# Designing a nanobody against a pyridoxamine 5'-phosphate oxidase domain protein

The target is a pyridoxamine 5'-phosphate oxidase N-terminal domain-containing protein from the Terrabacteria group.

Target sequence: MIDPTKPKDAHAEERLRTDQIAWIGTVRPDGRPHLVPIWFLWEGESVLFFSKEDQKIRNLTHNPRATLSLDDTKFGGDVVLMEAEAELLARPSAEVVPPAYFEKYAAGIEGLGMTPEEMTATYRQAVRLRPTRFVSW

Starting nanobody, numbered sequentially along the chain: EVQLQESGGGLVQAGGSLRLSCAASGSKLSFFDVGWYRQAPGKQREVVAVITSGGSINYVDSVKGRFTISRDNAKNTVYLQMNSLKPEDTAVYYCNVKFVPLGLLEEWGKGTLVTVSS

Computed backbone of the complex, before any changes:
Amino acid sequence: MIDPTKPKDAHAEERLRTDQIAWIGTVRPDGRPHLVPIWFLWEGESVLFFSKEDQKIRNLTHNPRATLSLDDTKFGGDVVLMEAEAELLARPSAEVVPPAYFEKYAAGIEGLGMTPEEMTATYRQAVRLRPTRFVSW
Amino acid sequence: EVQLQESGGGLVQAGGSLRLSCAASGSKLSFFDVGWYRQAPGKQREVVAVITSGGSINYVDSVKGRFTISRDNAKNTVYLQMNSLKPEDTAVYYCNVKFVPLGLLEEWGKGTLVTVSS
Repeated sequence: MIDPTKPKDAHAEERLRTDQIAWIGTVRPDGRPHLVPIWFLWEGESVLFFSKEDQKIRNLTHNPRATLSLDDTKFGGDVVLMEAEAELLARPSAEVVPPAYFEKYAAGIEGLGMTPEEMTATYRQAVRLRPTRFVSW
Repeated sequence: EVQLQESGGGLVQAGGSLRLSCAASGSKLSFFDVGWYRQAPGKQREVVAVITSGGSINYVDSVKGRFTISRDNAKNTVYLQMNSLKPEDTAVYYCNVKFVPLGLLEEWGKGTLVTVSS
């Protein structure tokens, strides 16, 4: 897992706290891969994101294995990847969202023309990714 | 939420020019991928031009060199400059916005008719 005493791991964790976009990889029931962007919050040991009931959520219902990569790689030289197990939370997004999520995405939520309440009502499925492997460089 | 209003359509002779506008309210267009689509009678709606939130621009081959998409964030408006118009450009033109992270959020305008006479 991440070891904050190692410089590369400290850098990776800072990127997880501050970067705005990650890509999530999931697997359809027929085995075809699916890769889409998400907003996310690093919670220190897991990733929290919110979603509509769309293809990535249907995939995770059948197969909880996922991958995640931060979007910006600086020509492939600054990379944060994880393999994870997804938990589809039973409680709706409005009941689980921490204030730090709204702080991180305040400008984005405003730009979409939403209140925080409208955002969590629109993206009602909360998902927690529990990392099983990290790769960074 | 996002509301979109197209304008600038009308009747023009072949070889002429029109500028379509898509004004947005209720959101900031800079957070969306914005596109122009068109639908000719009896045909399916097709993409014409897209400008992504990151600023990348793409056109369908049939309009390259003739049409230009642009964004004015201060006016919260996207434009389609249509030059060297041809009768086959006749269609209803629609503005579309998309936001993909977290799940697709998509809105369409009501459309504006462009008729190109020969």

All structures and effects on binding described here are computed predictions, not measurements.

## The CDR3 and CDR1 loops

Problem: What happens when the binder's CDR3 takes the swap L102W?

Solution: The modelled interaction gets much weaker. In the starting design, L102 rests against the target's W39, M119 and Y123, while its backbone hydrogen-bonds to the target's S51 and K52. With tryptophan there, no reliable bound arrangement emerges. Both side chains are hydrophobic, so the likely difficulty is fitting a broad, rigid ring system into a space that suits leucine. The starting sequence remains the working design.

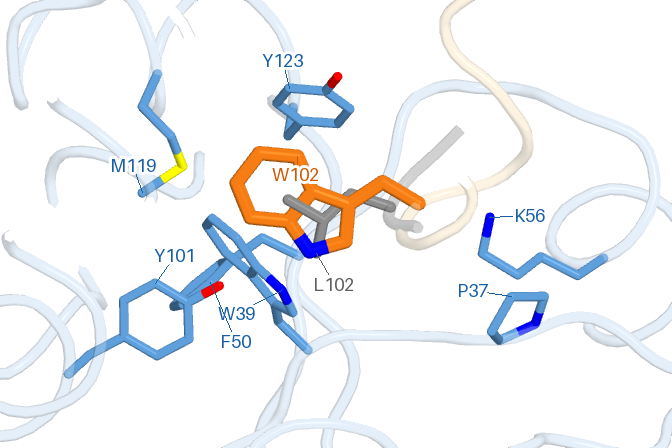
L102W is shown near the target's W39, M119 and Y123, with the old side chain in gray, the new one in orange and target residues in blue. Dashes in these pictures mark polar contacts in a single prediction; the discussion ignores those that don't recur across predictions.

Problem: How does the binder fare with F31W in CDR1?

Solution: This is a predicted gain. F31 lies against A107, G108 and G111 on a target helix, and W31 meets the same residues. Alanine and glycine leave a helix surface flat and exposed, so the larger ring may simply cover more of it. F31W enters the working design.

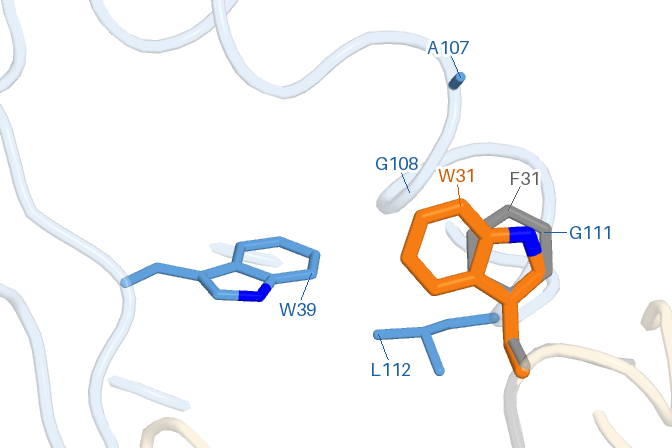
F31W is drawn with the target's A107, G108, G111 and L112.

Problem: Back in the binder's CDR3, what does L102K do?

Solution: Predicted binding is sharply reduced. The working design's L102 sits against the target's W39 and Y123, with backbone hydrogen bonds to S51 and K52, whereas the lysine variant has no dependable placement on the target. A charge is probably costly among those aromatic rings. Taken with L102W, this suggests that the site needs both nonpolar character and a moderate size. Leucine stays.

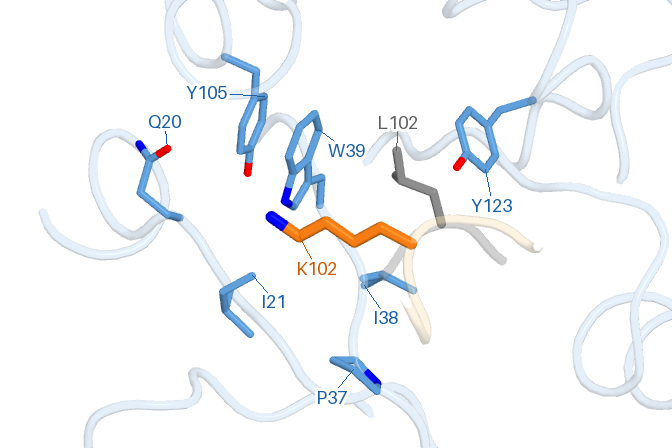
L102K is overlaid on the earlier design's pose, near the target's I21, P37, W39 and Y123.

Problem: What follows from removing a CDR1 side chain with S27G?

Solution: The modelled interface improves. The binder's S27 leans on the target's L112, while G27 only brushes the stretch from E110 to G113. These faint contacts do not explain the gain, though glycine may let the loop adopt a more comfortable backbone shape. The swap is carried forward.

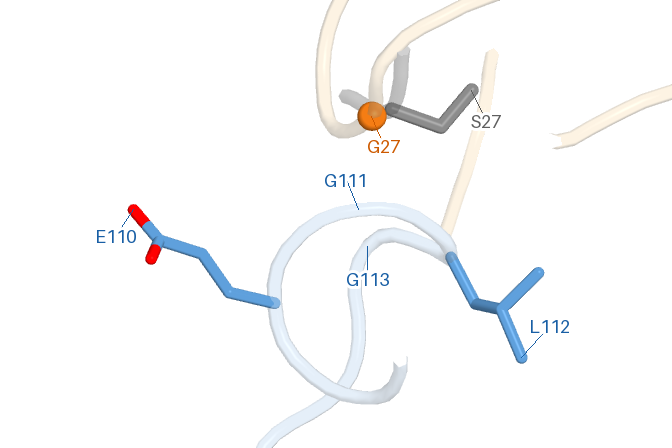
S27G appears beside the target's E110, G111, L112 and G113.

## Around the target's S51, W39 and P37

Problem: G103D puts an acidic side chain into the binder's CDR3. What is the result?

Solution: The variant is expected to be a stronger binder. G103 offers only a backbone hydrogen bond to the target's Y123. D103 forms a salt bridge with the target's K56, hydrogen-bonds to S51 and the backbone of K52, and rests against K52 and Y123. These partners suit a carboxylate and apparently outweigh the like charge of the target's nearby D54.

Other contacts shift too. The binder's W31 gains the target's L112, P101 gains I21, and the L102 backbone now bonds to Y123. The binder's L102 and L104 lose their backbone hydrogen bonds to the target's K52, and L105 leaves M114. D103 joins the working design.

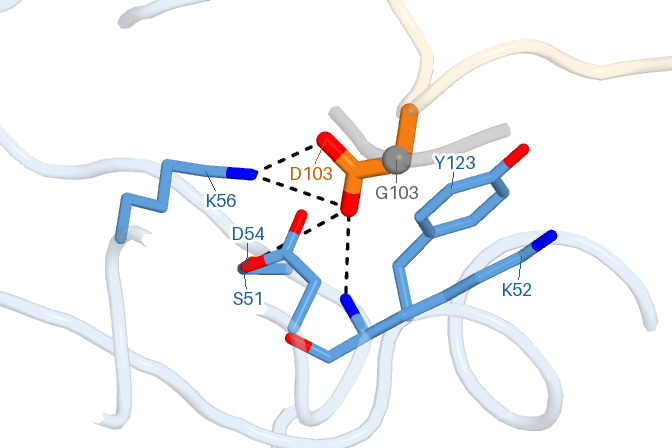
G103D is shown among the target's S51, K52, D54, K56 and Y123.

Problem: What is the effect of F99I in the binder's CDR3?

Solution: A large loss is predicted. F99 lies against the target's W39 and L112, and with I99 the complex can no longer be modelled with confidence. Isoleucine is hydrophobic but shorter and branched near the backbone, so it probably cannot replace a flat ring against those residues. The swap is dropped.

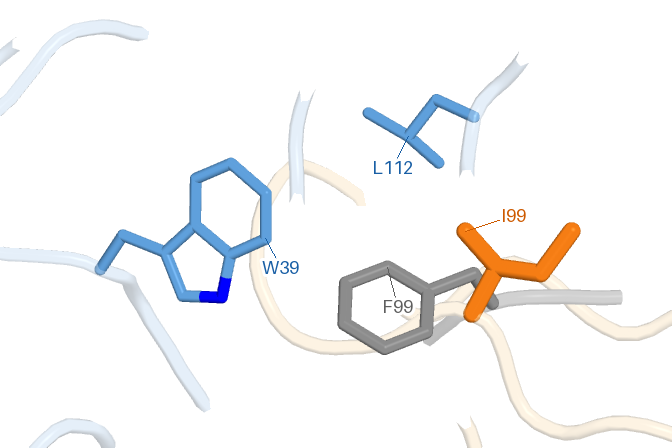
F99I is drawn next to the target's W39 and L112.

Problem: How does the binder respond to the paired CDR3 swaps V100T/P101E?

Solution: The modelled interface deteriorates badly. In the working design, V100 touches the target's P37, and P101 fits against I21, P37 and I38. The variant yields no trustworthy bound structure. Threonine brings a hydroxyl to this nonpolar patch, while glutamate brings a charge and removes proline's restraint on the loop. Either could be responsible, and neither is kept.

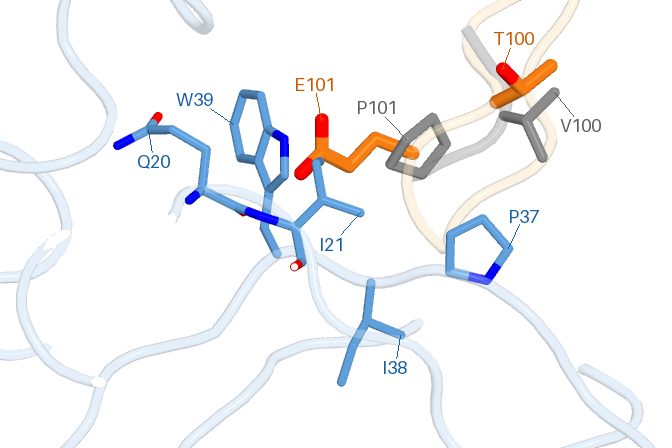
V100T/P101E is overlaid on the earlier design's pose, near the target's I21, P37, I38 and W39.

Problem: What comes of G26N/F99Y, with one swap in CDR1 and the other in CDR3?

Solution: Predicted binding is improved. The binder's residue 26 only grazes the target's G113, whether it is glycine or asparagine. Y99 preserves phenylalanine's contacts with the target's W39 and L112 and adds a hydrogen bond to W39. That bond is a plausible source of the gain, but the swaps arrive together, so neither can be given the credit alone. Both pass into the working design.

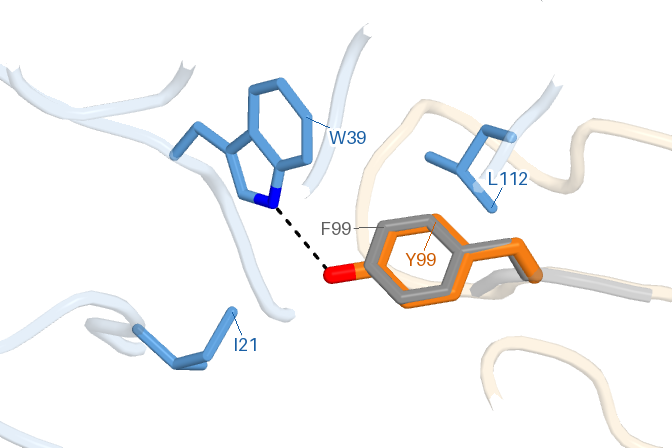
The F99Y swap is shown with the target's I21, W39 and L112.

## CDR1 and the flanks of CDR3

Problem: Does K28T in the binder's CDR1 make a difference?

Solution: Predicted binding is essentially unchanged. Both K28 and T28 lie against the target's G111 and form a backbone-to-backbone hydrogen bond with it. That bond needs no particular side chain, which may explain why lysine's length and charge are dispensable. The working design retains K28.

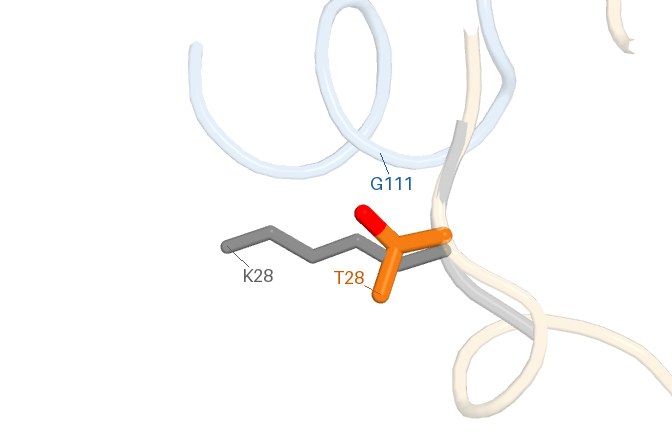
K28T is drawn beside the target's G111.

Problem: How does Y99F/L104F in the binder's CDR3 compare with the working design?

Solution: The modelled interaction gets weaker. F99 still meets the target's W39 and L112 but lacks the hydrogen bond to W39. L104 has only marginal contact with the target's K52, and F104 has no lasting contact at all. Elsewhere, the binder's P101 picks up the target's I38, while W31 loses L112. The result fits a useful role for the tyrosine hydroxyl, although L104F could also contribute to the loss. Both swaps are set aside.

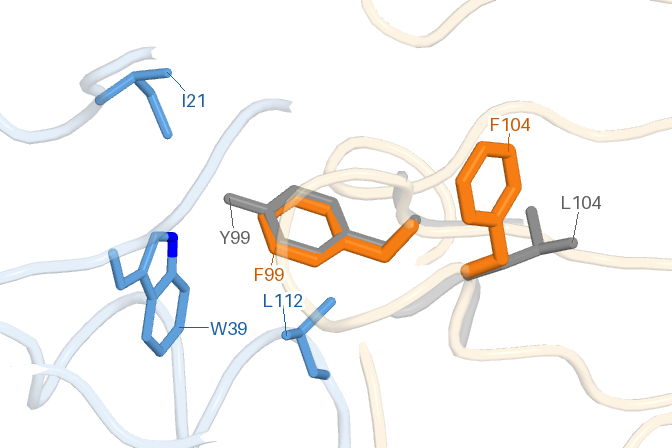
Y99F/L104F is shown with the target's I21, W39 and L112.

Problem: What happens when D33N removes a negative charge from the binder's CDR1?

Solution: The modelled interaction stays about the same. Neither D33 nor N33 makes a sustained contact with the target, so the charge seems to matter little here. D33 stays in place.

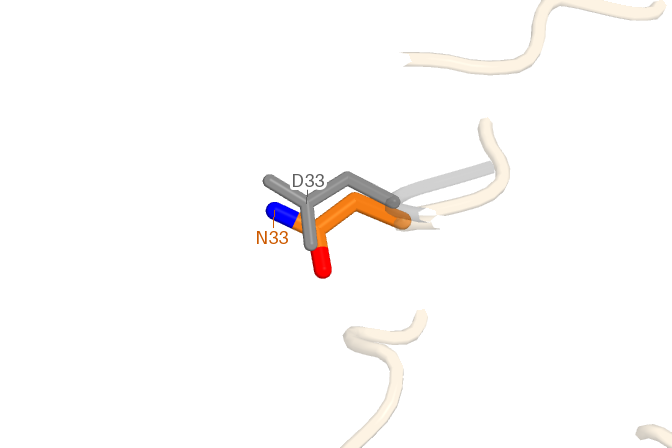
D33N is shown with no target residue close enough to be drawn.

## CDR3 and CDR1 contacts, and the CDR2 loop

Problem: What does V100N do in the binder's CDR3?

Solution: The variant is expected to be a far weaker binder. V100 sits against the target's P37, and with asparagine no convincing complex is found. A polar amide is probably a poor partner for the nonpolar proline ring. This shows that a swap at position 100 can be damaging by itself, though it does not settle the role of threonine in V100T/P101E. Valine is retained.

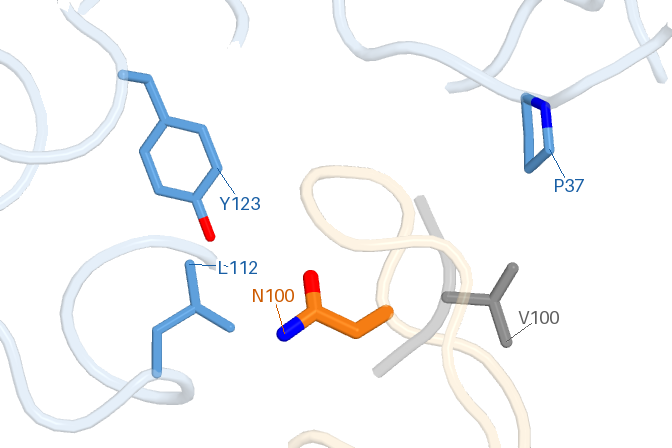
V100N is drawn with the target's P37, L112 and Y123.

Problem: At the next binder position, what is the outcome of P101F?

Solution: The predicted loss is large. F101 touches the target's I21 and P37 just as P101 does, but the neighboring V100 loses its contact with P37. The contact changes alone say little about why the loss is so great. Proline may hold CDR3 in a shape that a bulkier, less constrained residue cannot maintain. The working design keeps P101.

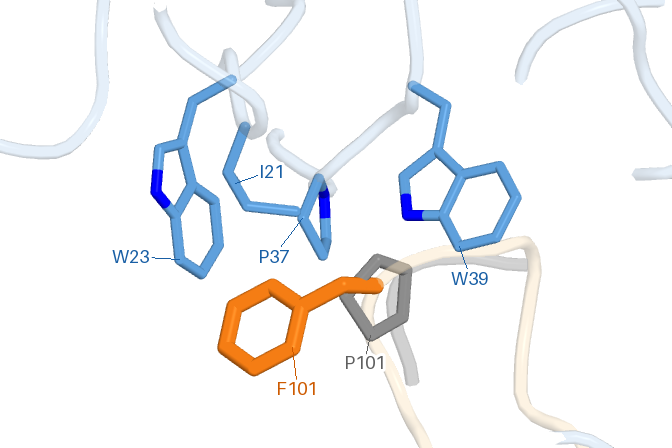
P101F appears near the target's I21, W23, P37 and W39.

Problem: How does the binder fare with K28G/Y99N, spanning CDR1 and CDR3?

Solution: The modelled interface deteriorates severely. In the working design, K28 contacts and hydrogen-bonds to the target's G111, while Y99 lies against W39 and L112 and hydrogen-bonds to W39. The variant cannot be placed on the target with any certainty. Losing the ring at 99 is a reasonable suspect, given F99I, but glycine at 28 could also loosen CDR1. Neither swap is adopted.

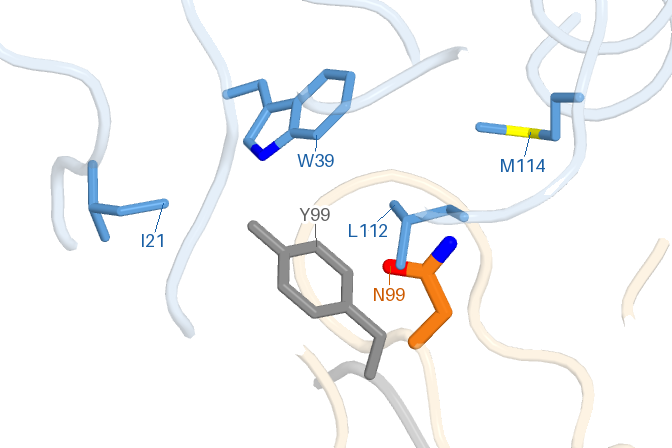
The Y99N swap is overlaid on the earlier design's pose, near the target's I21, W39, L112 and M114.

Problem: What is the effect of G54S in the binder's CDR2?

Solution: Neither a clear gain nor a clear loss is predicted. The binder's residue 54 makes no persistent contact with the target as either glycine or serine, so the added hydroxyl has no evident partner there. The working design is unchanged.

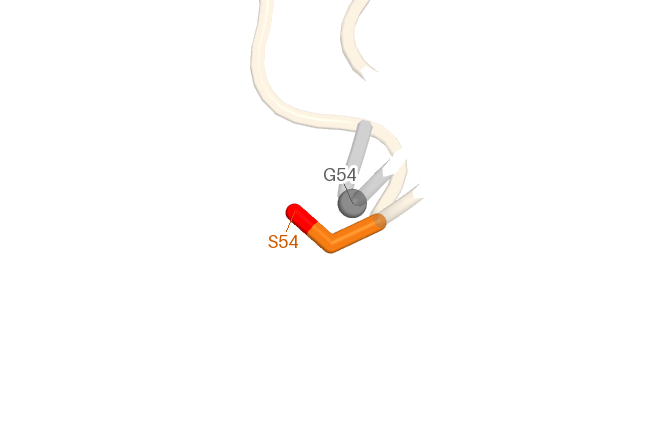
G54S is shown with no target residue near enough to appear.

## What the target wants from a binder

The best design overall carries G26N/S27G/F31W/F99Y/G103D. Its interface is modelled with confidence, and it is expected to be a much stronger binder than the starting nanobody.

Final sequence: EVQLQESGGGLVQAGGSLRLSCAASNGKLSWFDVGWYRQAPGKQREVVAVITSGGSINYVDSVKGRFTISRDNAKNTVYLQMNSLKPEDTAVYYCNVKYVPLDLLEEWGKGTLVTVSS

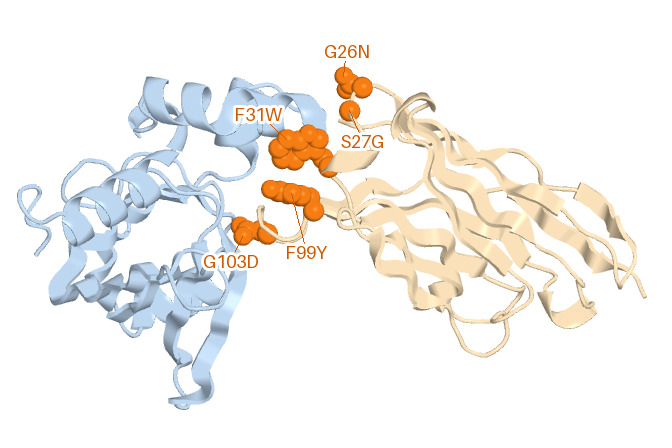
The whole final complex is shown with the target in pale blue, the binder in pale orange and the side chains that differ from the start as orange spheres.

The predictions favor a closely fitted CDR3 across binder positions 99 to 103. Position 99 calls for an aromatic ring against the target's W39 and L112, probably best supplied by tyrosine with its hydrogen bond. V100 and P101 suit the nonpolar patch around the target's P37 and I21, and L102 provides a moderately sized hydrophobic partner for W39 and Y123. At binder position 103, aspartate is favored for the polar site formed by the target's S51, K52 and K56.

In CDR1, the predictions favor tryptophan at 31 over the target's flat A107, G108 and G111 surface, and glycine over serine at 27. Binder position 28 bonds to the target's G111 through its backbone and accepts either lysine or threonine. Binder positions 33 and 54 lack steady contacts and tolerate the mild swaps tried.

The changes to avoid, according to the predictions, are removing the ring at binder position 99, putting polar or charged side chains into 100 to 102, and replacing P101 or L102 with a bulky aromatic residue.